# Changing an antibody Fv against a Methylobacterium DUF1488 protein

The target is a DUF1488 domain-containing protein from an unclassified Methylobacterium.

Target sequence: MVRINGGKQAMPLDRSQCGTPRVERGGTYLRWVMRDGDDAVTCRILADTLRELFDGPDADAVDLFLGNQSEVEQAAQERYAAMGAPDGVVELEHIDFI

Starting Fv, with heavy (HC) and light (LC) chains each numbered sequentially: VH: EVKLHQSGAELVNPGASVKISCKAPGYPFDDPYNEWVKQRPGHGLEWIGEIDEELGEANYNEKFKDKATFTADTSSNTAYMQLSSLTSDDSAVYYCAKDALIYWGQGTTVTVSS VL: DIELTQSPSSMYASLGERVTITCKASQDIKNLLNWFQQKPGKSPKTLIYHADNLADGVPSRFSGSGSGQDYSLIISSLEFEDMGIYYCLQYKSHPFTFGGGTKLELK

Computed backbone of the complex, before any changes:
């Protein structure tokens, strides 16, 4: 843990200000972008994983993401800190939320 | 000010193709997608689709999936839209945009002649 | 497709007046809405993004508000350079869609 005067160390990924989530063709994935400083980092999760996690079996994946955005982003931050973005993508799975 | 630079106006024959370029500055955009928009005189604005220039993945408006093809060259920060099988209905101003349509290019006028 | 209905389609207003333009979406768009101004012969200029954030370099007399399906662009005191056509855009769901536009003219 980095020593702190006046605050906690920030997580490496920040919410983008104007990025928007997208459902990939076919509705299989939800994709959004986060920031590591000046670097855009693509994040992705299966739409069905969102539906399972947030108890919305027929819900729109963008709606589920937006309604649970802080929790999903925190999972992405933690996975990125542990594993980076292999192949340029942070891919979340159900295990990243336990 | 962040500006996108598009290729110049095109006068083309019916049935031909045209390829429009859109060069972005080395600005740290929040969103990797290049957006493409059509404006016919007096007809407002229509979203054609988008391409992620890093991953090469595209999303097309169904209306344009057989008309437009997107490509990108990440090393030059340039996105391209090819319009095929041109008809008079394709005569329009075409814009590119970045960061969820916050930053716009200057527009490229395509005129399909007789 | 999500439809955006702008109101009014055109209007006249006097210098110094407060102007309100509305954009109604056919479903909840979660504040994923931008406002643009377009002057004749020019590309669109972003005024407001994400429903209520003022874009860089845009005068503070412009503001955005709303949530869910109902959004507004407000010009607190109309100036001569504010004439043009105003559009809203939703970017919550593909295909992204624009409102039909509102033409603002000086009275």
């Amino acid at each position: 843990m980095v020593r702190i005067n006046g605050g906690k160390q920030a997580m490496p990924l920040d919410r983008s200000q104007c990025g928007t989530p997208r459902v990939e063709r076919g509705g299989t994935y939800l994709r959004w972008v986060m920031r590591d400083g000046d670097d855009a980092v693509t994040c992705r999760i299966l739409a069905d994983t969102l539906r399972e996690l947030f108890d919305g079996p027929d819900a729109d994946a963008v709606d589920l993401f937006l309604g649970n955005q802080s929790e999903v982003e925190q999972a992405a931050q933690e996975r990125y800190a542990a594993m980076g973005a292999p192949d340029g993508v942070v891919e979340l799975e159900h295990i990243d939320f336990i | 000010e962040v500006k996108l630079h598009q290729s110049g106006a095109e006068l083309v024959n019916p049935g031909a193709s045209v390829k429009i370029s859109c060069k972005a500055p080395g600005y740290p955009f929040d969103d990797p997608y290049n957006e493409w928009v059509k404006q016919r005189p007096g007809h407002g604005l229509e979203w054609i689709g988008e391409i992620d220039e890093e991953l090469g993945e595209a999303n097309y408006n169904e209306k344009f999936k057989d008309k437009a093809t997107f490509t990108a060259d990440t090393s030059s920060n340039t996105a391209y839209m090819q319009l095929s099988s041109l008809t008079s209905d394709d005569s329009a101003v075409y814009y590119c945009a970045k960061d969820a349509l916050i930053y716009w290019g200057q527009g490229t006028t395509v005129t399909v002649s007789s | 497709d999500i439809e955006l209905t702008q109101s009014p389609s055109s209007m006249y207003a006097s210098l110094g007046e407060r102007v309100t333009i509305t954009c109604k979406a056919s479903q909840d768009i979660k504040n994923l809405l931008n406002w643009f101004q377009q002057k004749p012969g020019k590309s669109p200029k972003t005024l407001i993004y994400h429903a209520d954030n003022l874009a860089d370099g845009v005068p503070s007399r412009f503001s955005g508000s709303g949530s869910g399906q109902d959004y507004s662009l407000i010009i607190s005191s109309l100036e001569f350079e504010d004439m043009g056509i105003y559009y809203c855009l939703q970017y919550k769901s593909h295909p992204f869609t624009f409102g039909g536009g509102t033409k603002l003219e000086l009275k």

The structures and binding effects here are all computed, so treat them as plausible estimates that nobody has measured.

## Mutant 1

The changes are HC Asp31→Ser + LC Lys92→Arg. HC Asp31 salt-bridges the target's Arg22 and hydrogen-bonds to its Thr20 backbone, while LC Lys92 pairs with its Asp60 and Asp63. (Residues without HC or LC are always the target's.)

Predicted affinity decreases relative to the starting design, which remains the incumbent. LC Arg92 keeps both salt bridges, but HC Ser31 only grazes Val33, so the lost acid is the likelier cause.

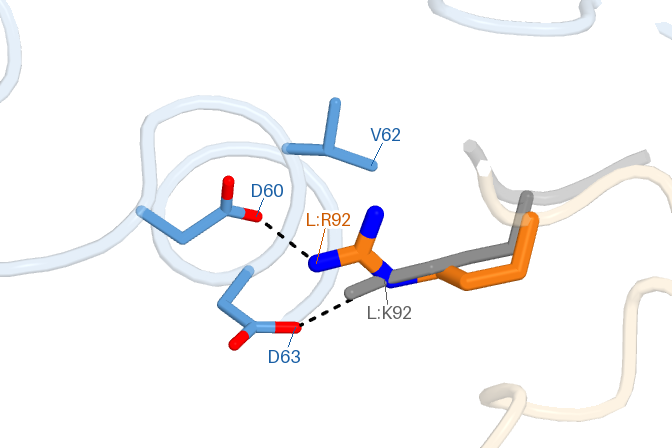
LC Lys92→Arg beside Asp60, Val62 and Asp63, with the old side chain gray, the new one orange and the target blue. Dashes in these pictures mark polar contacts in a single prediction; the text follows the consensus of the predictions, so the two can differ.

## Mutant 2

Next is HC Asp52→Asn + HC Ala100→Ser + LC Lys30→His. HC Asp52 salt-bridges Arg31, HC Ala100 brushes Cys18, and LC Lys30 lies against Asp63 and Leu66.

Swap these in and the Fv is predicted to bind more strongly, making it the new incumbent. HC Asn52 hydrogen-bonds to Glu24, HC Ser100 and HC Glu57 bond to the Cys18 and Arg25 backbones respectively, and LC His30 keeps Leu66. A neutral amide may suit the neighborhood of acidic Glu24, though no change is isolated.

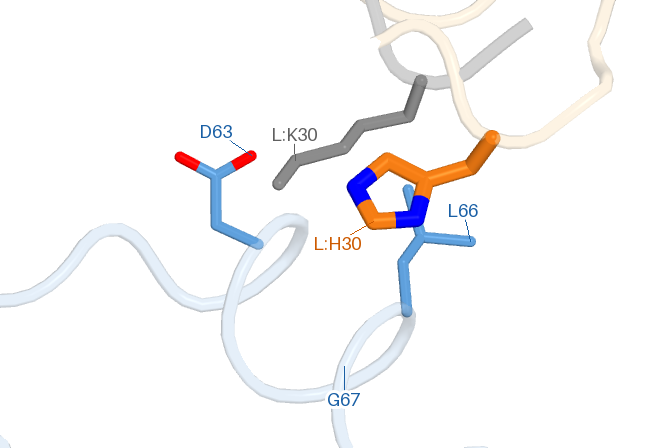
LC Lys30→His near Asp63, Leu66 and Gly67.

## Mutant 3

This one carries HC Pro28→Gln + HC Tyr33→Glu + LC Asn53→Thr. HC Pro28 has no stable contact, HC Tyr33 rests on Arg22 and hydrogen-bonds to Glu24, and LC Asn53 bonds to Gln17.

The binding outlook is likely negative, so the incumbent stays. The pose shifts, HC Gln28 reaches Asp38, and LC Thr53 loses Gln17. HC Glu33 pairs with Arg22 and Arg31 but sits near Glu24, where repulsion may offset those gains.

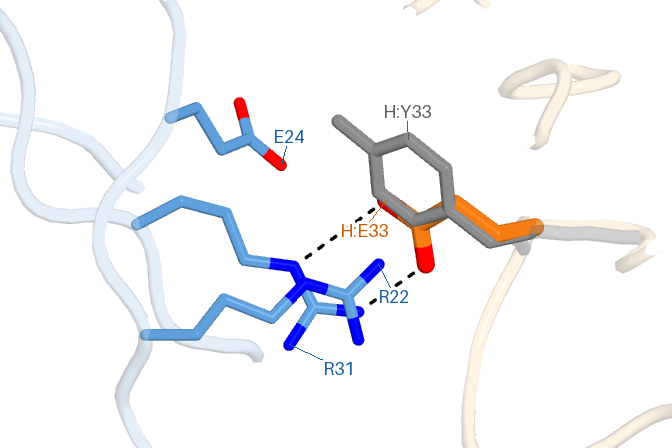
HC Tyr33→Glu among Arg22, Glu24 and Arg31, with the old binder overlaid on the new pose.

## Mutant 4

HC Phe29→Ser + HC Asp30→Glu alters CDR-H1. HC Phe29 just grazes Ala40, while HC Asp30 bonds to Ser16, touches Cys18 and salt-bridges Arg35.

Modelled affinity falls below the incumbent's. HC Glu30 keeps Arg35 and reaches Ala40 but leaves Ser16 and Cys18, and HC Ser29 has no lasting contact. Losing the phenyl ring might also loosen the loop.

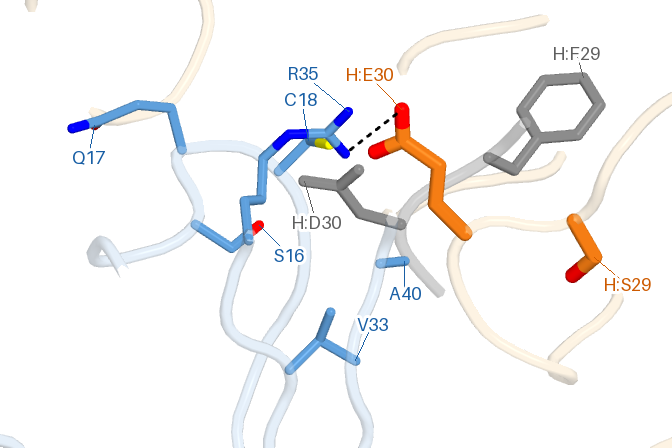
HC Phe29→Ser + HC Asp30→Glu near Ser16, Cys18, Arg35 and Ala40.

## Mutant 5

Consider HC Pro28→Lys + HC Asn52→His + LC Tyr49→Leu. HC Pro28 has no regular partner, HC Asn52 bonds to Glu24, and framework residue LC Tyr49 leans on Gln17.

With these, expect a much weaker binder than the incumbent. HC Lys28 gains a salt bridge to Asp39, but HC His52 switches to Thr42 and LC Leu49 loses contact. HC Glu57 leaves Arg25 and sits near Glu24. The new bridge apparently cannot repay those losses.

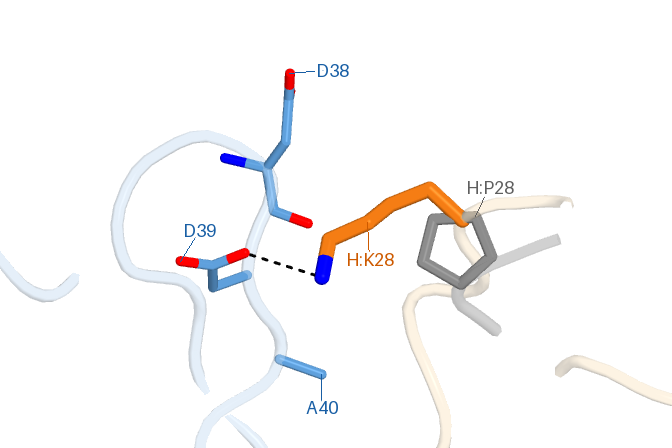
HC Pro28→Lys beside Asp38, Asp39 and Ala40.

## Mutant 6

In HC Asn52→Ile + LC Leu32→Trp, the outgoing residues supply a hydrogen bond to Glu24 and packing against Leu66, respectively.

The predicted outlook is strongly negative, and the incumbent holds. HC Ile52 touches Arg31 but cannot replace the hydrogen bond. LC Trp32 lies along the loop from Gln17 to Thr20 in a shifted pose, so its bulk may be displacing the Fv.

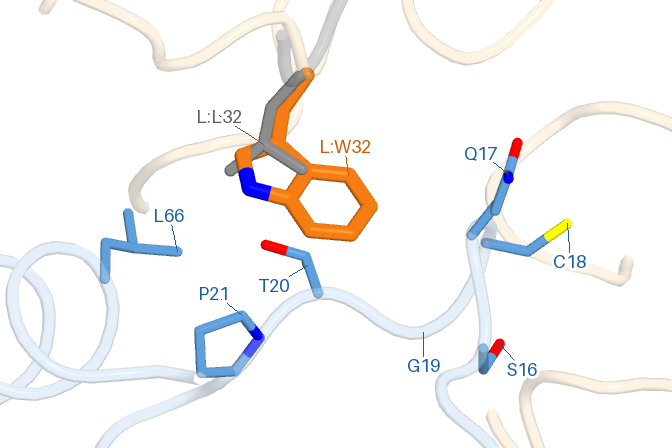
LC Leu32→Trp with the Ser16 to Pro21 loop and Leu66.

## Mutant 7

Here we have HC Glu57→Lys + LC Asn53→Leu + LC Phe96→Gln. HC Glu57 bonds to the Arg25 backbone, LC Asn53 bonds to Gln17, and LC Phe96 skims Thr20 and Arg22.

Computed affinity drops far below the incumbent's. No reliable pose emerges, so there are no contacts to explain it. Putting lysine near an arginine-rich surface is one suspect.

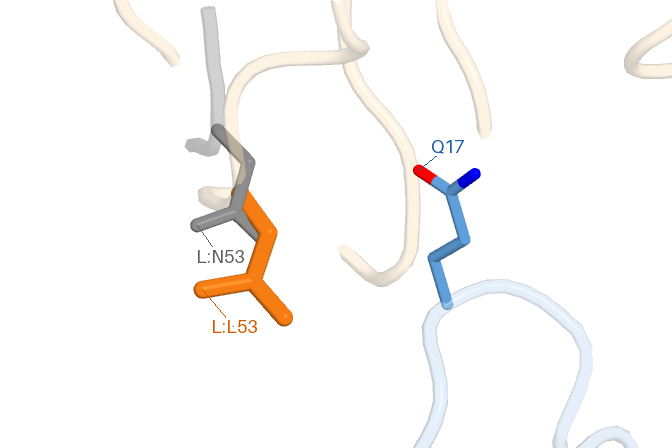
LC Asn53→Leu beside Gln17.

## Mutant 8

HC Asp31→Pro + HC Glu35→Arg replaces two acids that both salt-bridge Arg22.

Make the swap and the Fv comes out weaker than the incumbent in the prediction. It docks differently, with HC Arg35 pairing with Asp60 and HC Pro31 making no stable contact. Exchanging Arg22's acidic partners for a proline and a like charge plausibly undoes the original pose.

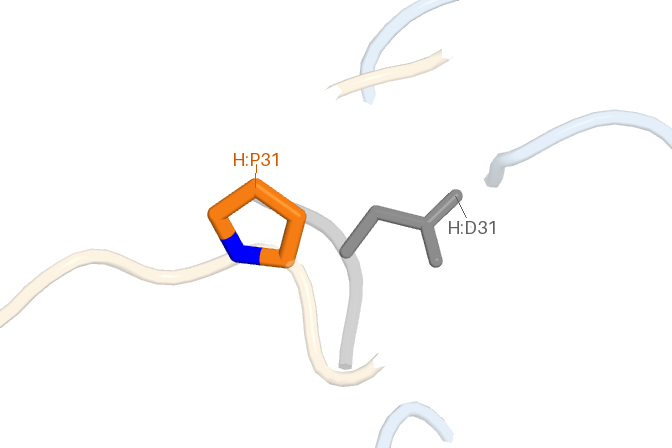
HC Asp31→Pro, with the old binder overlaid on the new pose and no target residue near enough to draw.

## Mutant 9

The pair is HC Tyr33→Gln + LC His30→Ile. HC Tyr33 engages Arg22 and Glu24, and LC His30 touches Leu66.

Binding is forecast to be much poorer than the incumbent's. With no trustworthy pose the cause is uncertain, but glutamine lacks the flat ring that tyrosine can lay against an arginine.

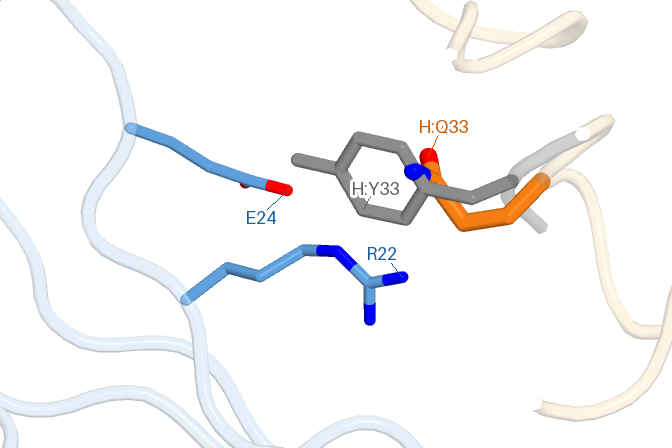
HC Tyr33→Gln near Arg22 and Glu24, with the mutant overlaid on the earlier pose.

## Mutant 10

Now take HC Tyr33→Leu + LC Tyr91→Arg. The first tyrosine contacts Arg22 and Glu24. The second, in CDR-L3, sits against Thr20 and bonds to it through its own backbone.

Predicted affinity decreases sharply against the incumbent. Neither new residue holds a contact, the pose moves, and LC Asn53 loses its Gln17 bond. Either ring, or both, may be needed to seat the Fv.

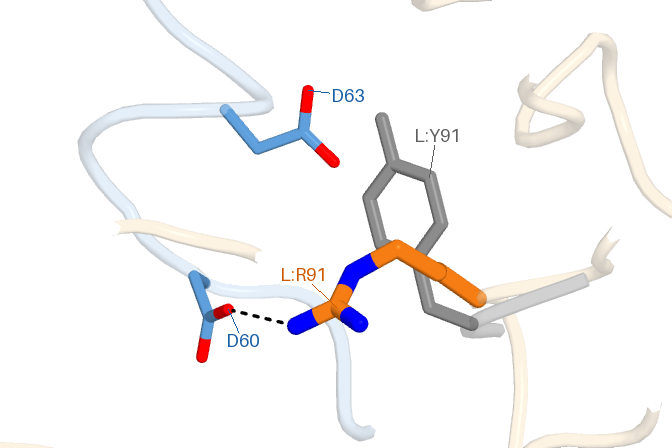
LC Tyr91→Arg with Asp60 and Asp63, the old binder overlaid on the new pose.

## Mutant 11

HC Pro32→Trp + HC Tyr33→Asn changes two neighbors. The proline rests on Arg31, and the tyrosine spans Arg22 and Glu24.

Put these in and the modelled binder ends up weaker than the incumbent. HC Trp32 covers Val33 and Ala40, while HC Asn33 touches Arg22 and bonds to Arg31. However, HC positions 33 and 52 both lose their Glu24 bonds and LC Tyr91 loses its Thr20 bond, which probably outweighs the added packing.

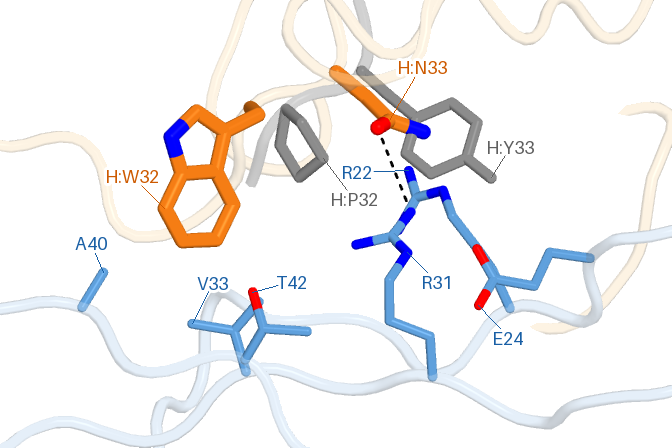
HC Pro32→Trp + HC Tyr33→Asn among Arg22, Glu24, Arg31, Val33 and Ala40.

## Mutant 12

This mutant combines HC Glu57→Lys + LC Leu32→Glu + LC Lys92→Thr. HC Glu57 bonds to the Arg25 backbone, both LC residues touch Leu66, and LC Lys92 also salt-bridges Asp63.

The computed outlook is strongly negative against the incumbent, and no convincing pose is found. HC Lys57 is shared with mutant 7, but trading a base for an acid near Asp63 could also be responsible.

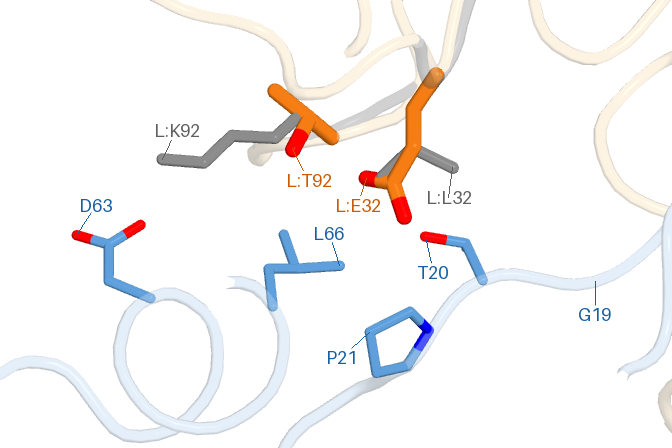
LC Leu32→Glu + LC Lys92→Thr near Thr20, Asp63 and Leu66, with the mutant overlaid on the earlier pose.

## Mutant 13

HC Tyr33→Arg + LC Leu32→Gln replaces the ring at Arg22 and Glu24 and a nonpolar contact with Leu66.

Expected affinity falls well below the incumbent's. In a shifted pose, HC Arg33 salt-bridges Glu24 but crowds Arg22 and Arg31, and LC Gln32 moves to Asp60 and Val62. Together with mutant 3, this suggests that either charge at HC position 33 meets a repulsive neighbor.

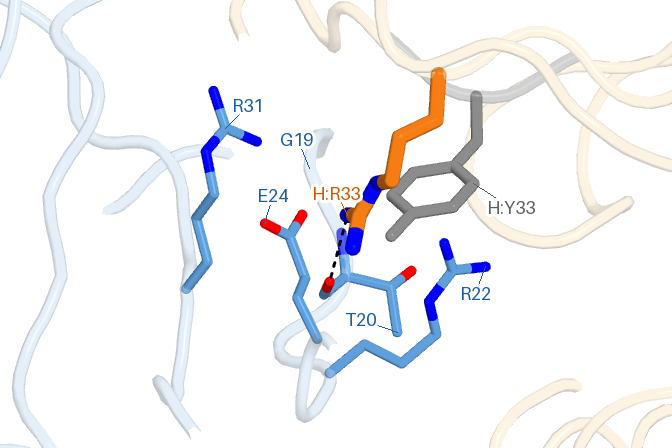
HC Tyr33→Arg among Thr20, Arg22, Glu24 and Arg31.

## Mutant 14

The changes are HC Asp30→Ile + LC Phe96→Trp. HC Asp30 contacts Ser16, Cys18 and Arg35, while LC Phe96 only skims Thr20 and Arg22.

Swap them in and you get a stronger predicted binder, which becomes the incumbent. HC Ile30 gives up the Ser16 bond and Arg35 bridge but stays against Cys18, and HC Ser100 loses its Cys18 bond. LC Trp96 now packs against Thr20 and Arg22. The larger ring plausibly fills a gap, although either change could drive the gain.

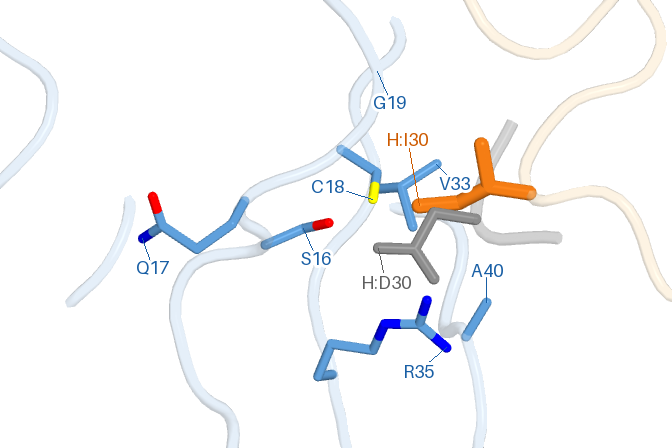
HC Asp30→Ile near Ser16, Cys18, Val33, Arg35 and Ala40.

## Mutant 15

Next comes HC Asp31→Glu + LC His30→Tyr. The aspartate salt-bridges Arg22, and the histidine touches Leu66.

The binding outlook is likely positive, and this mutant takes over as incumbent. HC Glu31 keeps Arg22 and adds contact with Gly19 and a bond to the Thr20 backbone, presumably through its longer reach. LC Tyr30 stays on Leu66, and HC Ile30 picks up Ala40. The two contributions cannot be separated.

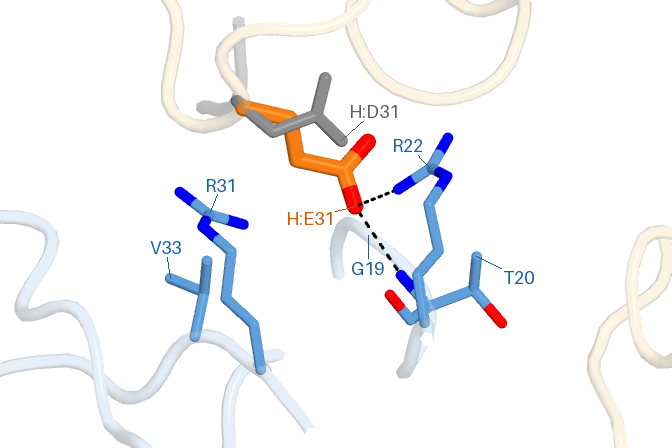
HC Asp31→Glu beside Gly19, Thr20 and Arg22.

## Mutant 16

Here it is HC Glu31→Asp + LC Tyr30→Phe + LC Leu32→Arg. HC Glu31 engages Gly19, Thr20 and Arg22, and both LC residues rest on Leu66.

Predicted affinity decreases steeply, so the incumbent stands. HC Asp31 pairs with Arg22 and Arg31 but loses Gly19 and Thr20. LC Phe30 keeps Leu66, whereas LC Arg32 only grazes it, and LC His50 loses its Gln17 bond. Since earlier incumbents tolerated HC Asp31, the arginine is my main suspect.

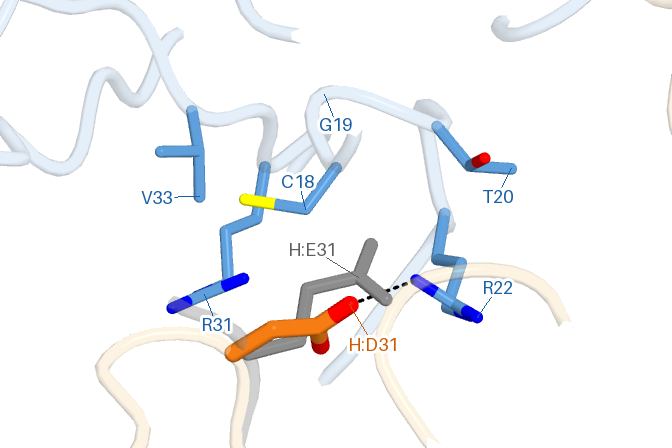
HC Glu31→Asp near Gly19, Thr20, Arg22 and Arg31.

## What the predictions favor

The best design overall is mutant 15, which includes the changes carried forward from mutants 2 and 14. It has a confidently modelled interface and is predicted to bind far better than the starting Fv.

Final sequence: VH: EVKLHQSGAELVNPGASVKISCKAPGYPFIEPYNEWVKQRPGHGLEWIGEINEELGEANYNEKFKDKATFTADTSSNTAYMQLSSLTSDDSAVYYCAKDSLIYWGQGTTVTVSS VL: DIELTQSPSSMYASLGERVTITCKASQDIYNLLNWFQQKPGKSPKTLIYHADNLADGVPSRFSGSGSGQDYSLIISSLEFEDMGIYYCLQYKSHPWTFGGGTKLELK

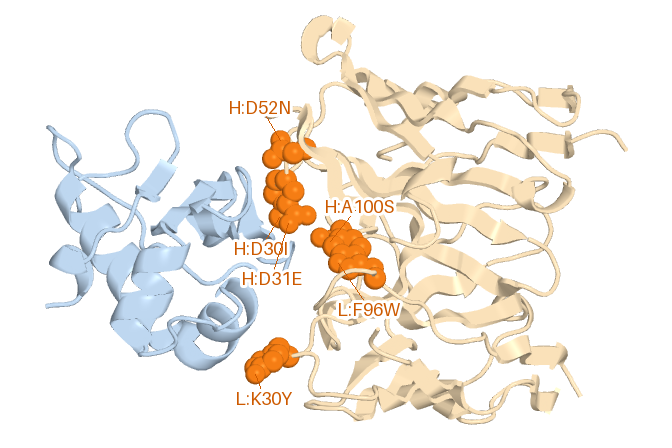
The final complex, with the target pale blue, the binder pale orange and side chains that differ from the start as orange spheres.

The predictions favor surrounding Arg22 with acids (HC Glu31, Glu35 and Glu50) and aromatic rings (HC Tyr33 and LC Trp96). Nearby Glu24 suits neutral hydrogen-bond donors, HC Tyr33 and HC Asn52, while HC Glu57 holds the Arg25 backbone.

Nonpolar HC Ile30 fits against Cys18, Val33 and Ala40. LC Tyr91 holds Thr20, and LC His50 and LC Asn53 provide polar partners for Gln17, with LC Tyr49 alongside. On the helix, Leu66 takes packing from LC Tyr30 and LC Leu32, and Asp63 takes a base, LC Lys92.

The predictions argue against replacing HC Tyr33, HC Asn52 or LC Leu32, removing acids around Arg22, or putting lysine at HC position 57. Each of those came with other changes, so the individual blame is inferred. Avoid chasing new salt bridges at the expense of this core, since several mutants gain one and still lose predicted affinity.